Engineer: A tyrosine sits on a helix at the binding site of our target, an HPt domain-containing protein from Reichenbachiella.

The target sequence is: MSNINIPLPIDYSYLYEISDHDRDFIKDMLATIVKNTPGNLGDIIEASTKENWTEVGRQVHKLKPSLLLLNIESLTAHIKTLEGNAKGQKNLETIEKEIAELKEFCDLLISEIKKDLASDSY

The binder, a nanobody, starts as: EVQLVESGGGLVQPGRSLTLSCAASGFTDSNIDYGWYRQAPGKQRELVAAILQTLTYYADSVKGRFTISRDNAKNSIYLQMNSLRPEDTALYYCAASHQKYSRLYWGQGTQVTVSS

Computed backbone of the complex, before any changes:
């Protein structure tokens, strides 16, 4: 059984470091993650429905950089495992579950980012 | 030791273009995020553009005029600056961070002067 959680509060320290504490940068990056992630998930799911594992891997690779910015170890490990399985076309029996779990991770993450954006808690 | 070396600055007329380059060395892998900052006399240093793997950011003052890019084979990043204005005059710094490190690394800067 998956144990989907996001450590709270979200650790934005990497974004602070690479921007020299530029709050407009942080706001822009978080807004971009919120805006783009649902579409990227949709593309992953669509590719999986077609059993196009090469495309699943490509779309997961495209999503990965956004999620790595938030320094969430369990999510980072999950997305790297899914990417490796899809690109290597191995462990295919678990990929649909891994995609469903990724979606749960991302939906929770987006919800929490939206709360932080609304309350200026970043 | 991490080193960042900027080049490409100079004196140009308004409306002209320049390309800044930044060569990075001393990192142990290619998981590096880059930014260009600038500091005009009497002003705080500001982030101009950043490239975080495949994600890009631009300050509002440069959107549509500046483009950041990277060449991973050369460990280099570039800032293409088009339609330069006098207010773009500043010392431009390349900066880099690796996700494993807790600090931003800085170059020495390259001067861009836009004057008629």
């Amino acid at each position: 059984m998956s144990n989907i959680n996001i450590p709270l509060p979200i650790d934005y320290s990497y974004l602070y470091e690479i921007s020299d504490h530029d709050r407009d940068f942080i706001k822009d990056m978080l807004a971009t993650i919120v805006k783009n992630t649902p579409g990227n998930l949709g593309d992953i799911i669509e590719a999986s429905t077609k059993e196009n594992w090469t495309e699943v891997g490509r779309q997961v690779h495209k999503l990965k950089p956004s999620l790595l910015l938030l320094n969430i170890e369990s999510l980072t490990a999950h997305i790297k495992t899914l990417e490796g399985n899809a690109k290597g076309q191995k462990n295919l029996e678990t990929i649909e579950k891994e995609i469903a779990e990724l979606k749960e991770f991302c939906d929770l993450l987006i919800s929490e980012i939206k709360k932080d954006l609304a309350s200026d808690s970043y | 030791e991490v080193q960042l070396v900027e080049s490409g600055g100079g004196l140009v007329q308004p409306g002209r273009s320049l390309t800044l380059s930044c060569a990075a060395s001393g990192f142990t892998d290619s998981n590096i995020d880059y930014g260009w900052y600038r500091q005009a006399p009497g002003k705080q240093r500001e982030l101009v553009a950043a490239i975080l793997q495949t994600l890009t950011y631009y300050a509002d003052s440069v959107k549509g005029r500046f483009t950041i890019s990277r060449d991973n084979a050369k460990n280099s990043i570039y800032l293409q600056m088009n339609s330069l204005r006098p207010e773009d005059t500043a010392l431009y710094y390349c900066a880099a961070s690796h996700q494993k490190y807790s600090r931003l690394y800085w170059g020495q800067g390259t001067q861009v002067t836009v004057s008629s």

Analyst: That is target Tyr14, near the hydrophobic Ile18 and Phe25. All structures and binding effects here are computed, not measured. Numbering runs sequentially along each chain, and each mutant is compared with the best design so far, the parent sequence.

Engineer: What about binder Ser97 to Ile and Gln99 to Val, in CDR3?

Analyst: Ser97 touches target Ile18, and Gln99 target Tyr14. Computed binding goes down sharply, with no reliable pose. Two beta-branched side chains together may distort the loop.

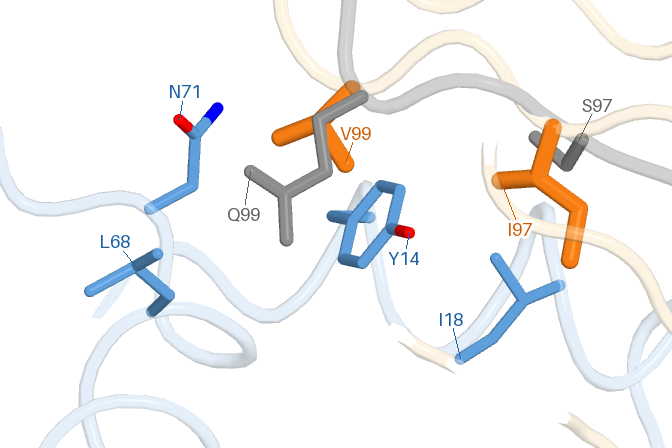
Ser97 to Ile and Gln99 to Val near target Tyr14 and Ile18, with old side chains gray, new ones orange and target residues blue. Each close-up shows one of several predicted models, with close polar atoms joined by dashes; a bond that most other predictions lack is treated as absent in the text.

Engineer: Tyr57 to Val in CDR2, with Ser97 to Met and Ser102 to Asn?

Analyst: Tyr57 lies against target Phe25 and Asp28, while the serines meet target Ile18 and, faintly, Glu17. This mutant comes out behind, its placement uncertain. Losing the broad aromatic ring could contribute.

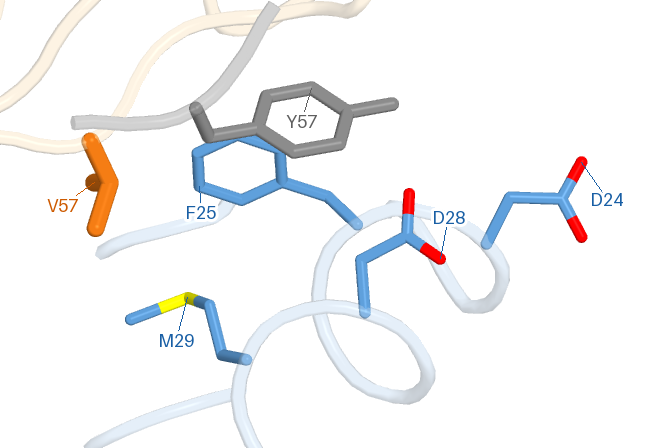
Tyr57 to Val near target Phe25 and Asp28.

Engineer: Leu52 to Trp, Arg103 to His and Leu104 to Met?

Analyst: CDR2's Leu52 nestles among target Ile18, Phe25, Met29 and Leu69. In CDR3, Arg103 grazes target Glu17 and Leu104 meets target Ile18. The modelled interaction gets much weaker, and no clear pose emerges. Tryptophan may not fit where leucine does.

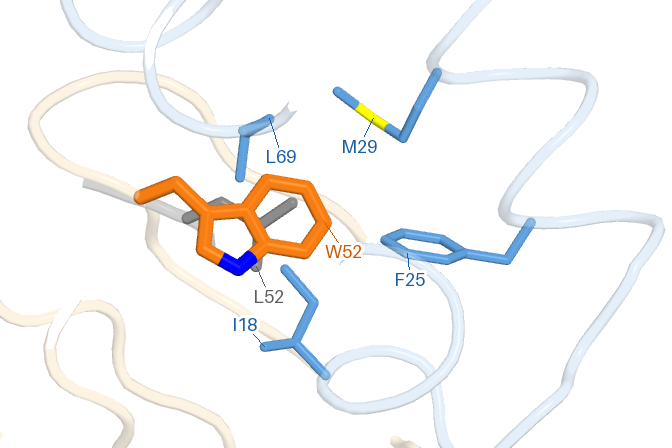
Leu52 to Trp among target Ile18, Phe25, Met29 and Leu69.

Engineer: How do Ser97 to Phe and Gln99 to Leu fare?

Analyst: The originals contact target Ile18 and Tyr14, respectively. The pair is predicted to be deleterious. Without a dependable structure, crowding by phenylalanine is only a guess.

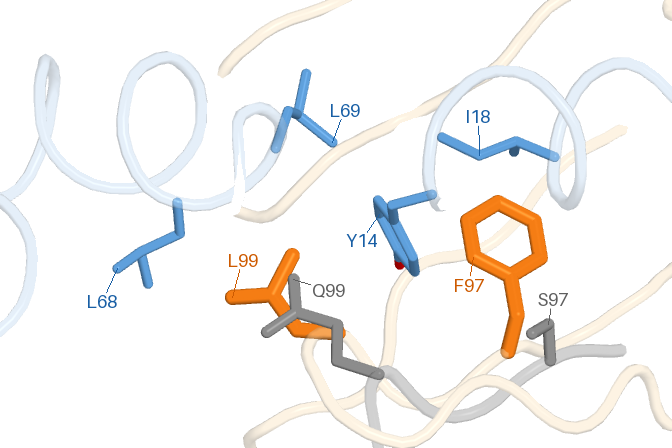
Ser97 to Phe and Gln99 to Leu near target Tyr14 and Ile18.

Engineer: Ala50 to Glu, Leu52 to Phe and Thr54 to Ile, all in CDR2?

Analyst: Ala50 brushes target Phe25, Leu52 occupies the hydrophobic patch, and Thr54 has no consistent partner. Computed binding falls steeply, leaving the pose unresolved. A charge and a rigid ring may both suit that patch poorly.

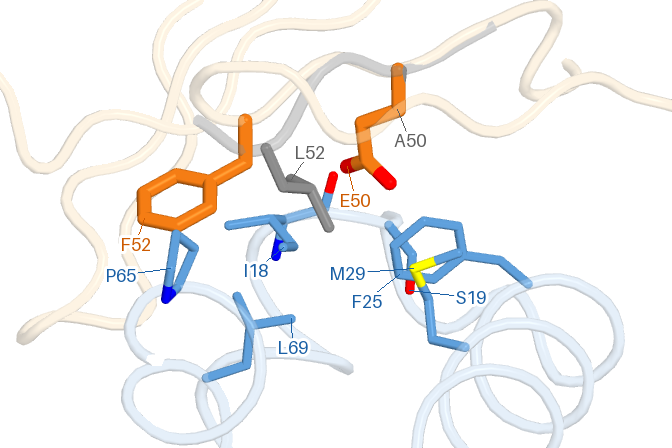
Leu52 to Phe and Ala50 to Glu, overlaid on the parent pose near target Ile18 and Phe25.

Engineer: His98 to Thr and Gln99 to Met?

Analyst: Both CDR3 residues touch target Tyr14, His98 only lightly. Computed binding goes up, and this becomes the parent sequence. Met99 reaches target Tyr14 and Asn71, while Thr98 stays marginal. Framework Leu47 gains target Asp22, though Leu52 loses target Met29 and Ser97 loses target Ile18. Flexible methionine may mould to the tyrosine ring, but neither substitution is tested alone.

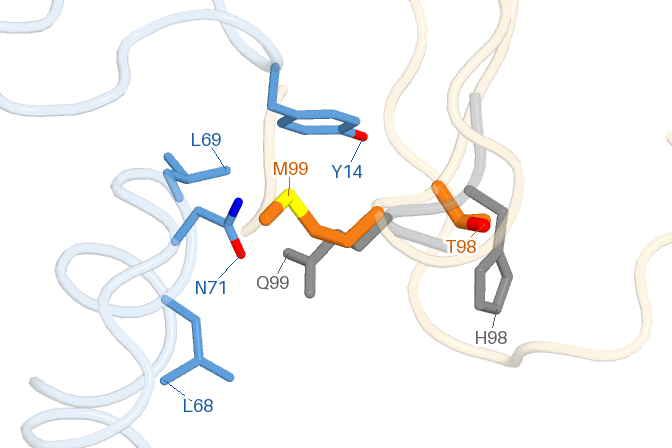
Gln99 to Met and His98 to Thr near target Tyr14 and Asn71.

Engineer: Gln53 to Leu, Thr56 to Trp and Tyr57 to Arg?

Analyst: In CDR2, Gln53 meets target Pro65, Thr56 skims target Met29, and Tyr57 covers target Asp24, Phe25 and Asp28. The mutant falls far behind and cannot be placed confidently. Despite the nearby aspartates, arginine may be a poor replacement for aromatic packing.

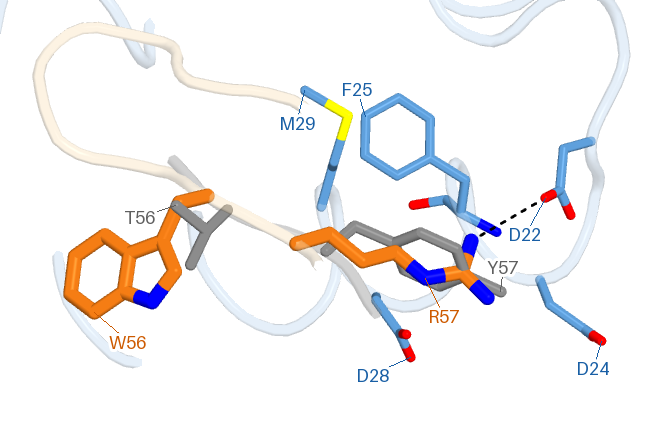
Tyr57 to Arg and Thr56 to Trp near target Phe25, Asp28 and Met29.

Engineer: Leu55 to Arg with Tyr57 to His?

Analyst: Leu55 rests on target Met29, beside Tyr57's patch. The prediction is strongly deleterious, with no trustworthy pose. More polar side chains probably cover the target's Met29 and Phe25 less well.

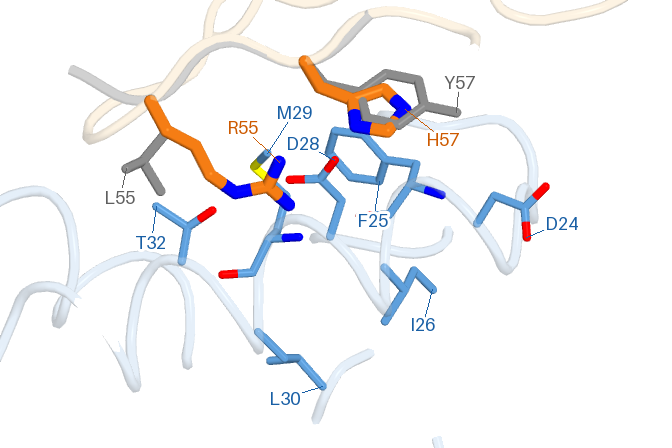
Leu55 to Arg and Tyr57 to His, overlaid on the parent pose near target Phe25 and Met29.

Engineer: What happens with Leu52 to Arg, Tyr57 to Trp and Met99 to Trp?

Analyst: Leu52 and Tyr57 both contact target Phe25, and Met99 touches target Tyr14 and Asn71. The modelled interaction weakens greatly, and its geometry is uncertain. A buried charge or the added bulk could be responsible.

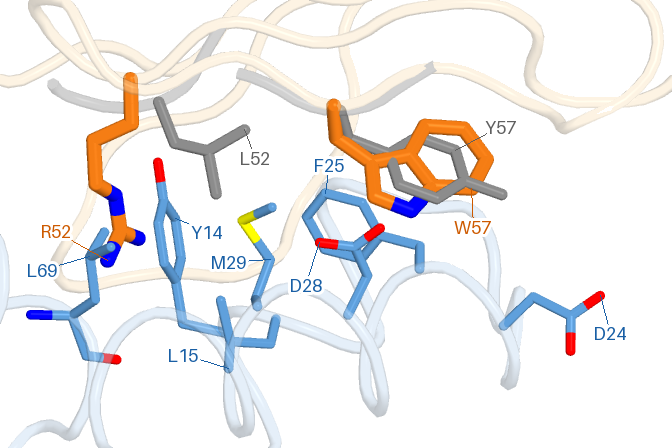
Leu52 to Arg and Tyr57 to Trp, overlaid on the parent pose near target Phe25 and Leu69.

Engineer: Tyr58 to Leu, Ser97 to Thr and Ser102 to Arg?

Analyst: CDR2's Tyr58 makes no lasting contact, Ser97 has a backbone hydrogen bond to target Tyr14, and Ser102 grazes target Glu17. This mutant comes out ahead in the prediction, so all three substitutions enter the parent sequence. Thr97 packs against target Tyr14 and Ile18, Arg102 leans on the same tyrosine, and Leu58 remains unengaged. Threonine's extra methyl and arginine's long chain plausibly enclose the ring better.

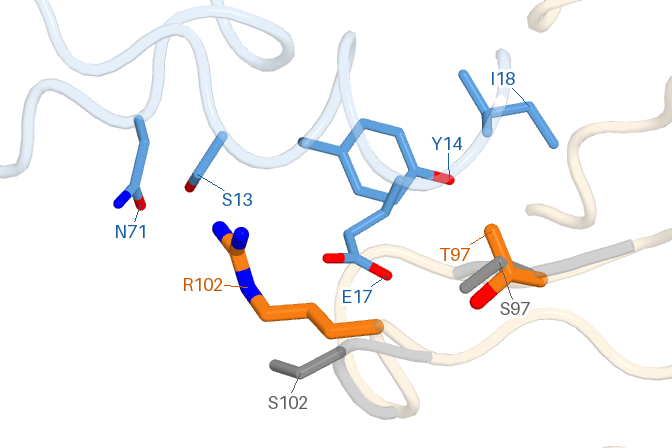
Ser102 to Arg and Ser97 to Thr near target Tyr14, Glu17 and Ile18.

Engineer: Tyr34 to Trp in CDR1, with Ala50 to Phe?

Analyst: Tyr34 just reaches target Ile18, and Ala50 now sits against target Phe25. Computed binding drops sharply. Phe50 touches both of those target residues, while Trp34 has no stable contact. Tyr57 trades target Asp24 for Met29, Asp33 loses target Ile18, and framework Tyr37 loses its hydrogen bond to the target's Ser19 backbone. The added bulk seems to shift the binder.

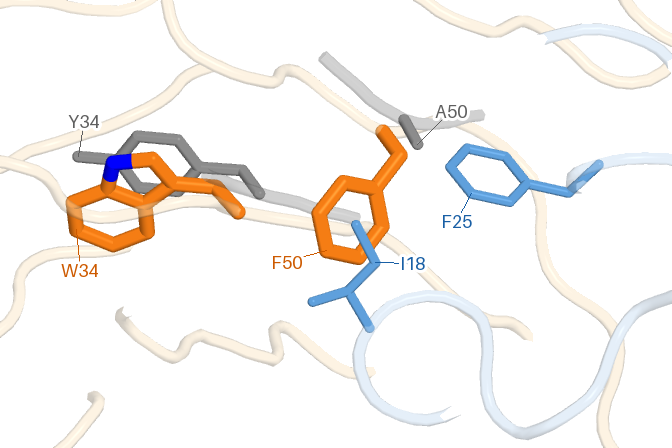
Ala50 to Phe and Tyr34 to Trp near target Ile18 and Phe25.

Engineer: Leu52 to Ile, Thr98 to Val and Arg102 to Val?

Analyst: Leu52 contacts target Ile18, Phe25 and Leu69. Arg102 lies on target Tyr14, which Thr98 only brushes. The mutant comes out far behind. Ile52 and Val98 keep the same partners, Val102 moves to target Glu17, and Met99 adds target Leu68 and Leu69. Losing arginine's cover of the tyrosine may matter, but the contacts hardly explain so large a fall.

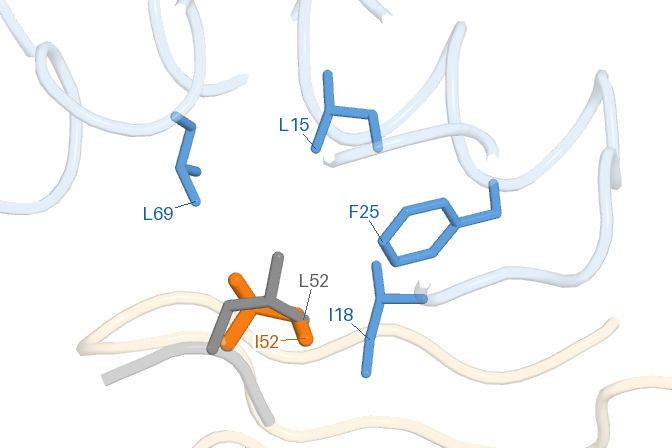
Leu52 to Ile among target Ile18, Phe25 and Leu69.

Engineer: Tyr34 to Asp, Leu52 to Arg and Arg103 to Lys?

Analyst: Leu52 fills the hydrophobic patch, while Tyr34 and Arg103 skim target Ile18 and Glu17, respectively. These are predicted to be highly deleterious together, and no convincing pose forms. Burying charges against nonpolar residues is a likely cost.

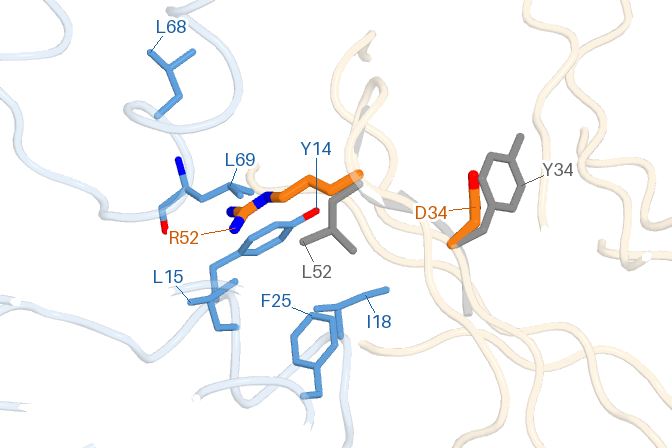
Leu52 to Arg and Tyr34 to Asp, overlaid on the parent pose near target Ile18 and Phe25.

Engineer: How about Tyr34 to Phe and Gln53 to Trp?

Analyst: Tyr34 lightly meets target Ile18, and Gln53 rests on target Pro65. The prediction is about neutral, so the parent sequence stays. Both contacts persist, though Leu55 loses target Met29. Tyr34's hydroxyl appears dispensable.

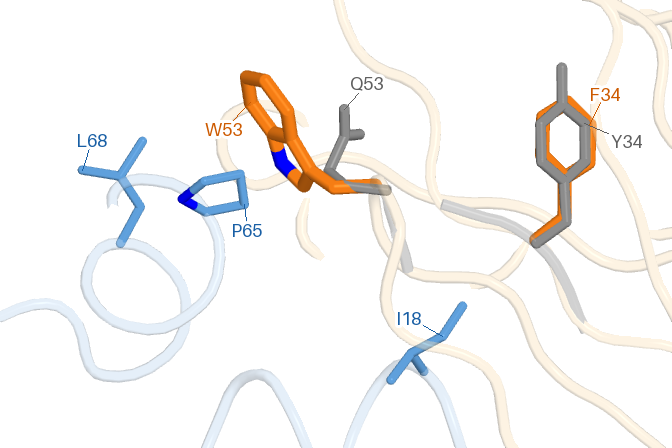
Gln53 to Trp and Tyr34 to Phe near target Pro65 and Ile18.

Engineer: Gln53 to Asp and Lys100 to Ser?

Analyst: Gln53 touches target Pro65, while CDR3's Lys100 has no regular partner. Computed binding is essentially unchanged, and neither substitution is kept. Asp53 still meets the proline, suggesting that this contact needs no particular chemistry.

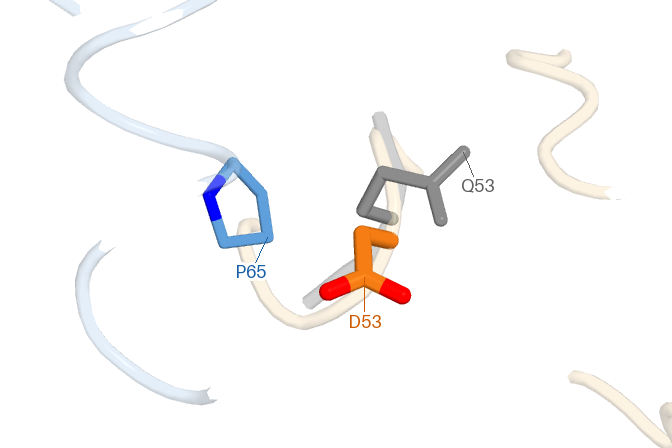
Gln53 to Asp beside target Pro65.

Engineer: Asp33 to Lys, Leu52 to Gly and Gln53 to Ser?

Analyst: CDR1's Asp33 hydrogen-bonds to target Tyr14 and touches target Ile18, Leu52 sits in the hydrophobic patch, and Gln53 meets target Pro65. The modelled interaction gets far weaker, with no settled pose. Lysine probably breaks the hydrogen bond, and glycine would leave a cavity.

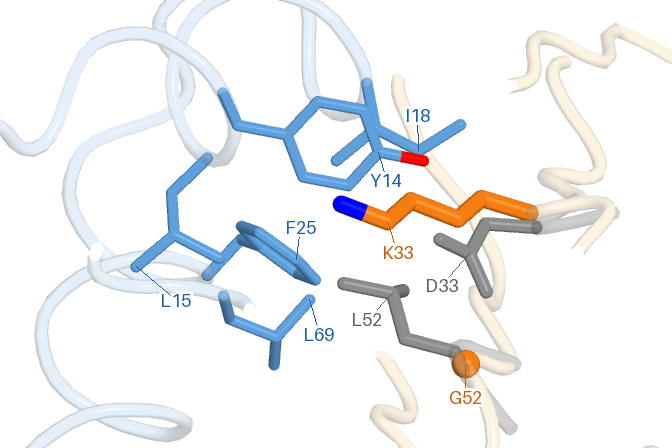
Asp33 to Lys and Leu52 to Gly, overlaid on the parent pose near target Tyr14, Ile18 and Phe25.

Engineer: Which design is best overall?

Analyst: The one carrying Tyr58 to Leu, Ser97 to Thr, His98 to Thr, Gln99 to Met and Ser102 to Arg. It comes out far ahead of the start in the prediction, with a moderately confident interface.

Its sequence is: EVQLVESGGGLVQPGRSLTLSCAASGFTDSNIDYGWYRQAPGKQRELVAAILQTLTYLADSVKGRFTISRDNAKNSIYLQMNSLRPEDTALYYCAATTMKYRRLYWGQGTQVTVSS

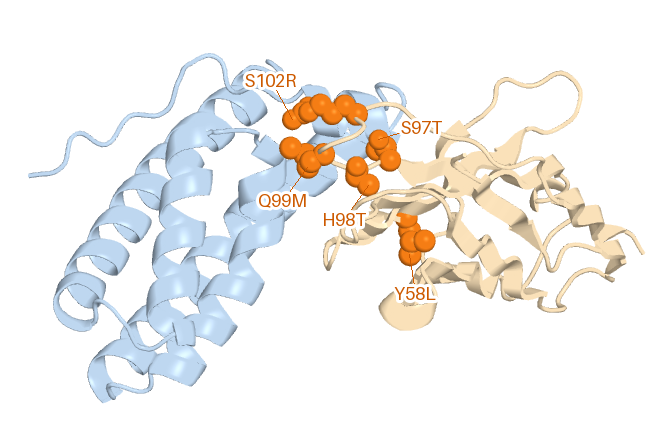
The final complex, with the target pale blue, the binder pale orange and side chains that differ from the start as orange spheres.

Engineer: So what does this target want from a binder?

Analyst: The predictions favor surrounding target Tyr14 with a hydrogen-bonding Asp33, a small Thr97, and long, flexible Met99 and Arg102. Over target Ile18 and Phe25, they favor a small Ala50, leucine at 52 and an aromatic Tyr57, supported by Leu47 and Leu104, with Leu55 on target Met29. The framework adds modelled polar contacts, from Tyr37 to the target backbone and from Lys63 to target Asp28 as a salt bridge.

Binder position 53 tolerates varied side chains. Mutants that replace Leu52 or Tyr57, enlarge Ala50 or put anything bigger than threonine at 97 all fall behind, so the predictions argue against those changes. Because substitutions always come in groups, each single-position preference remains an inference.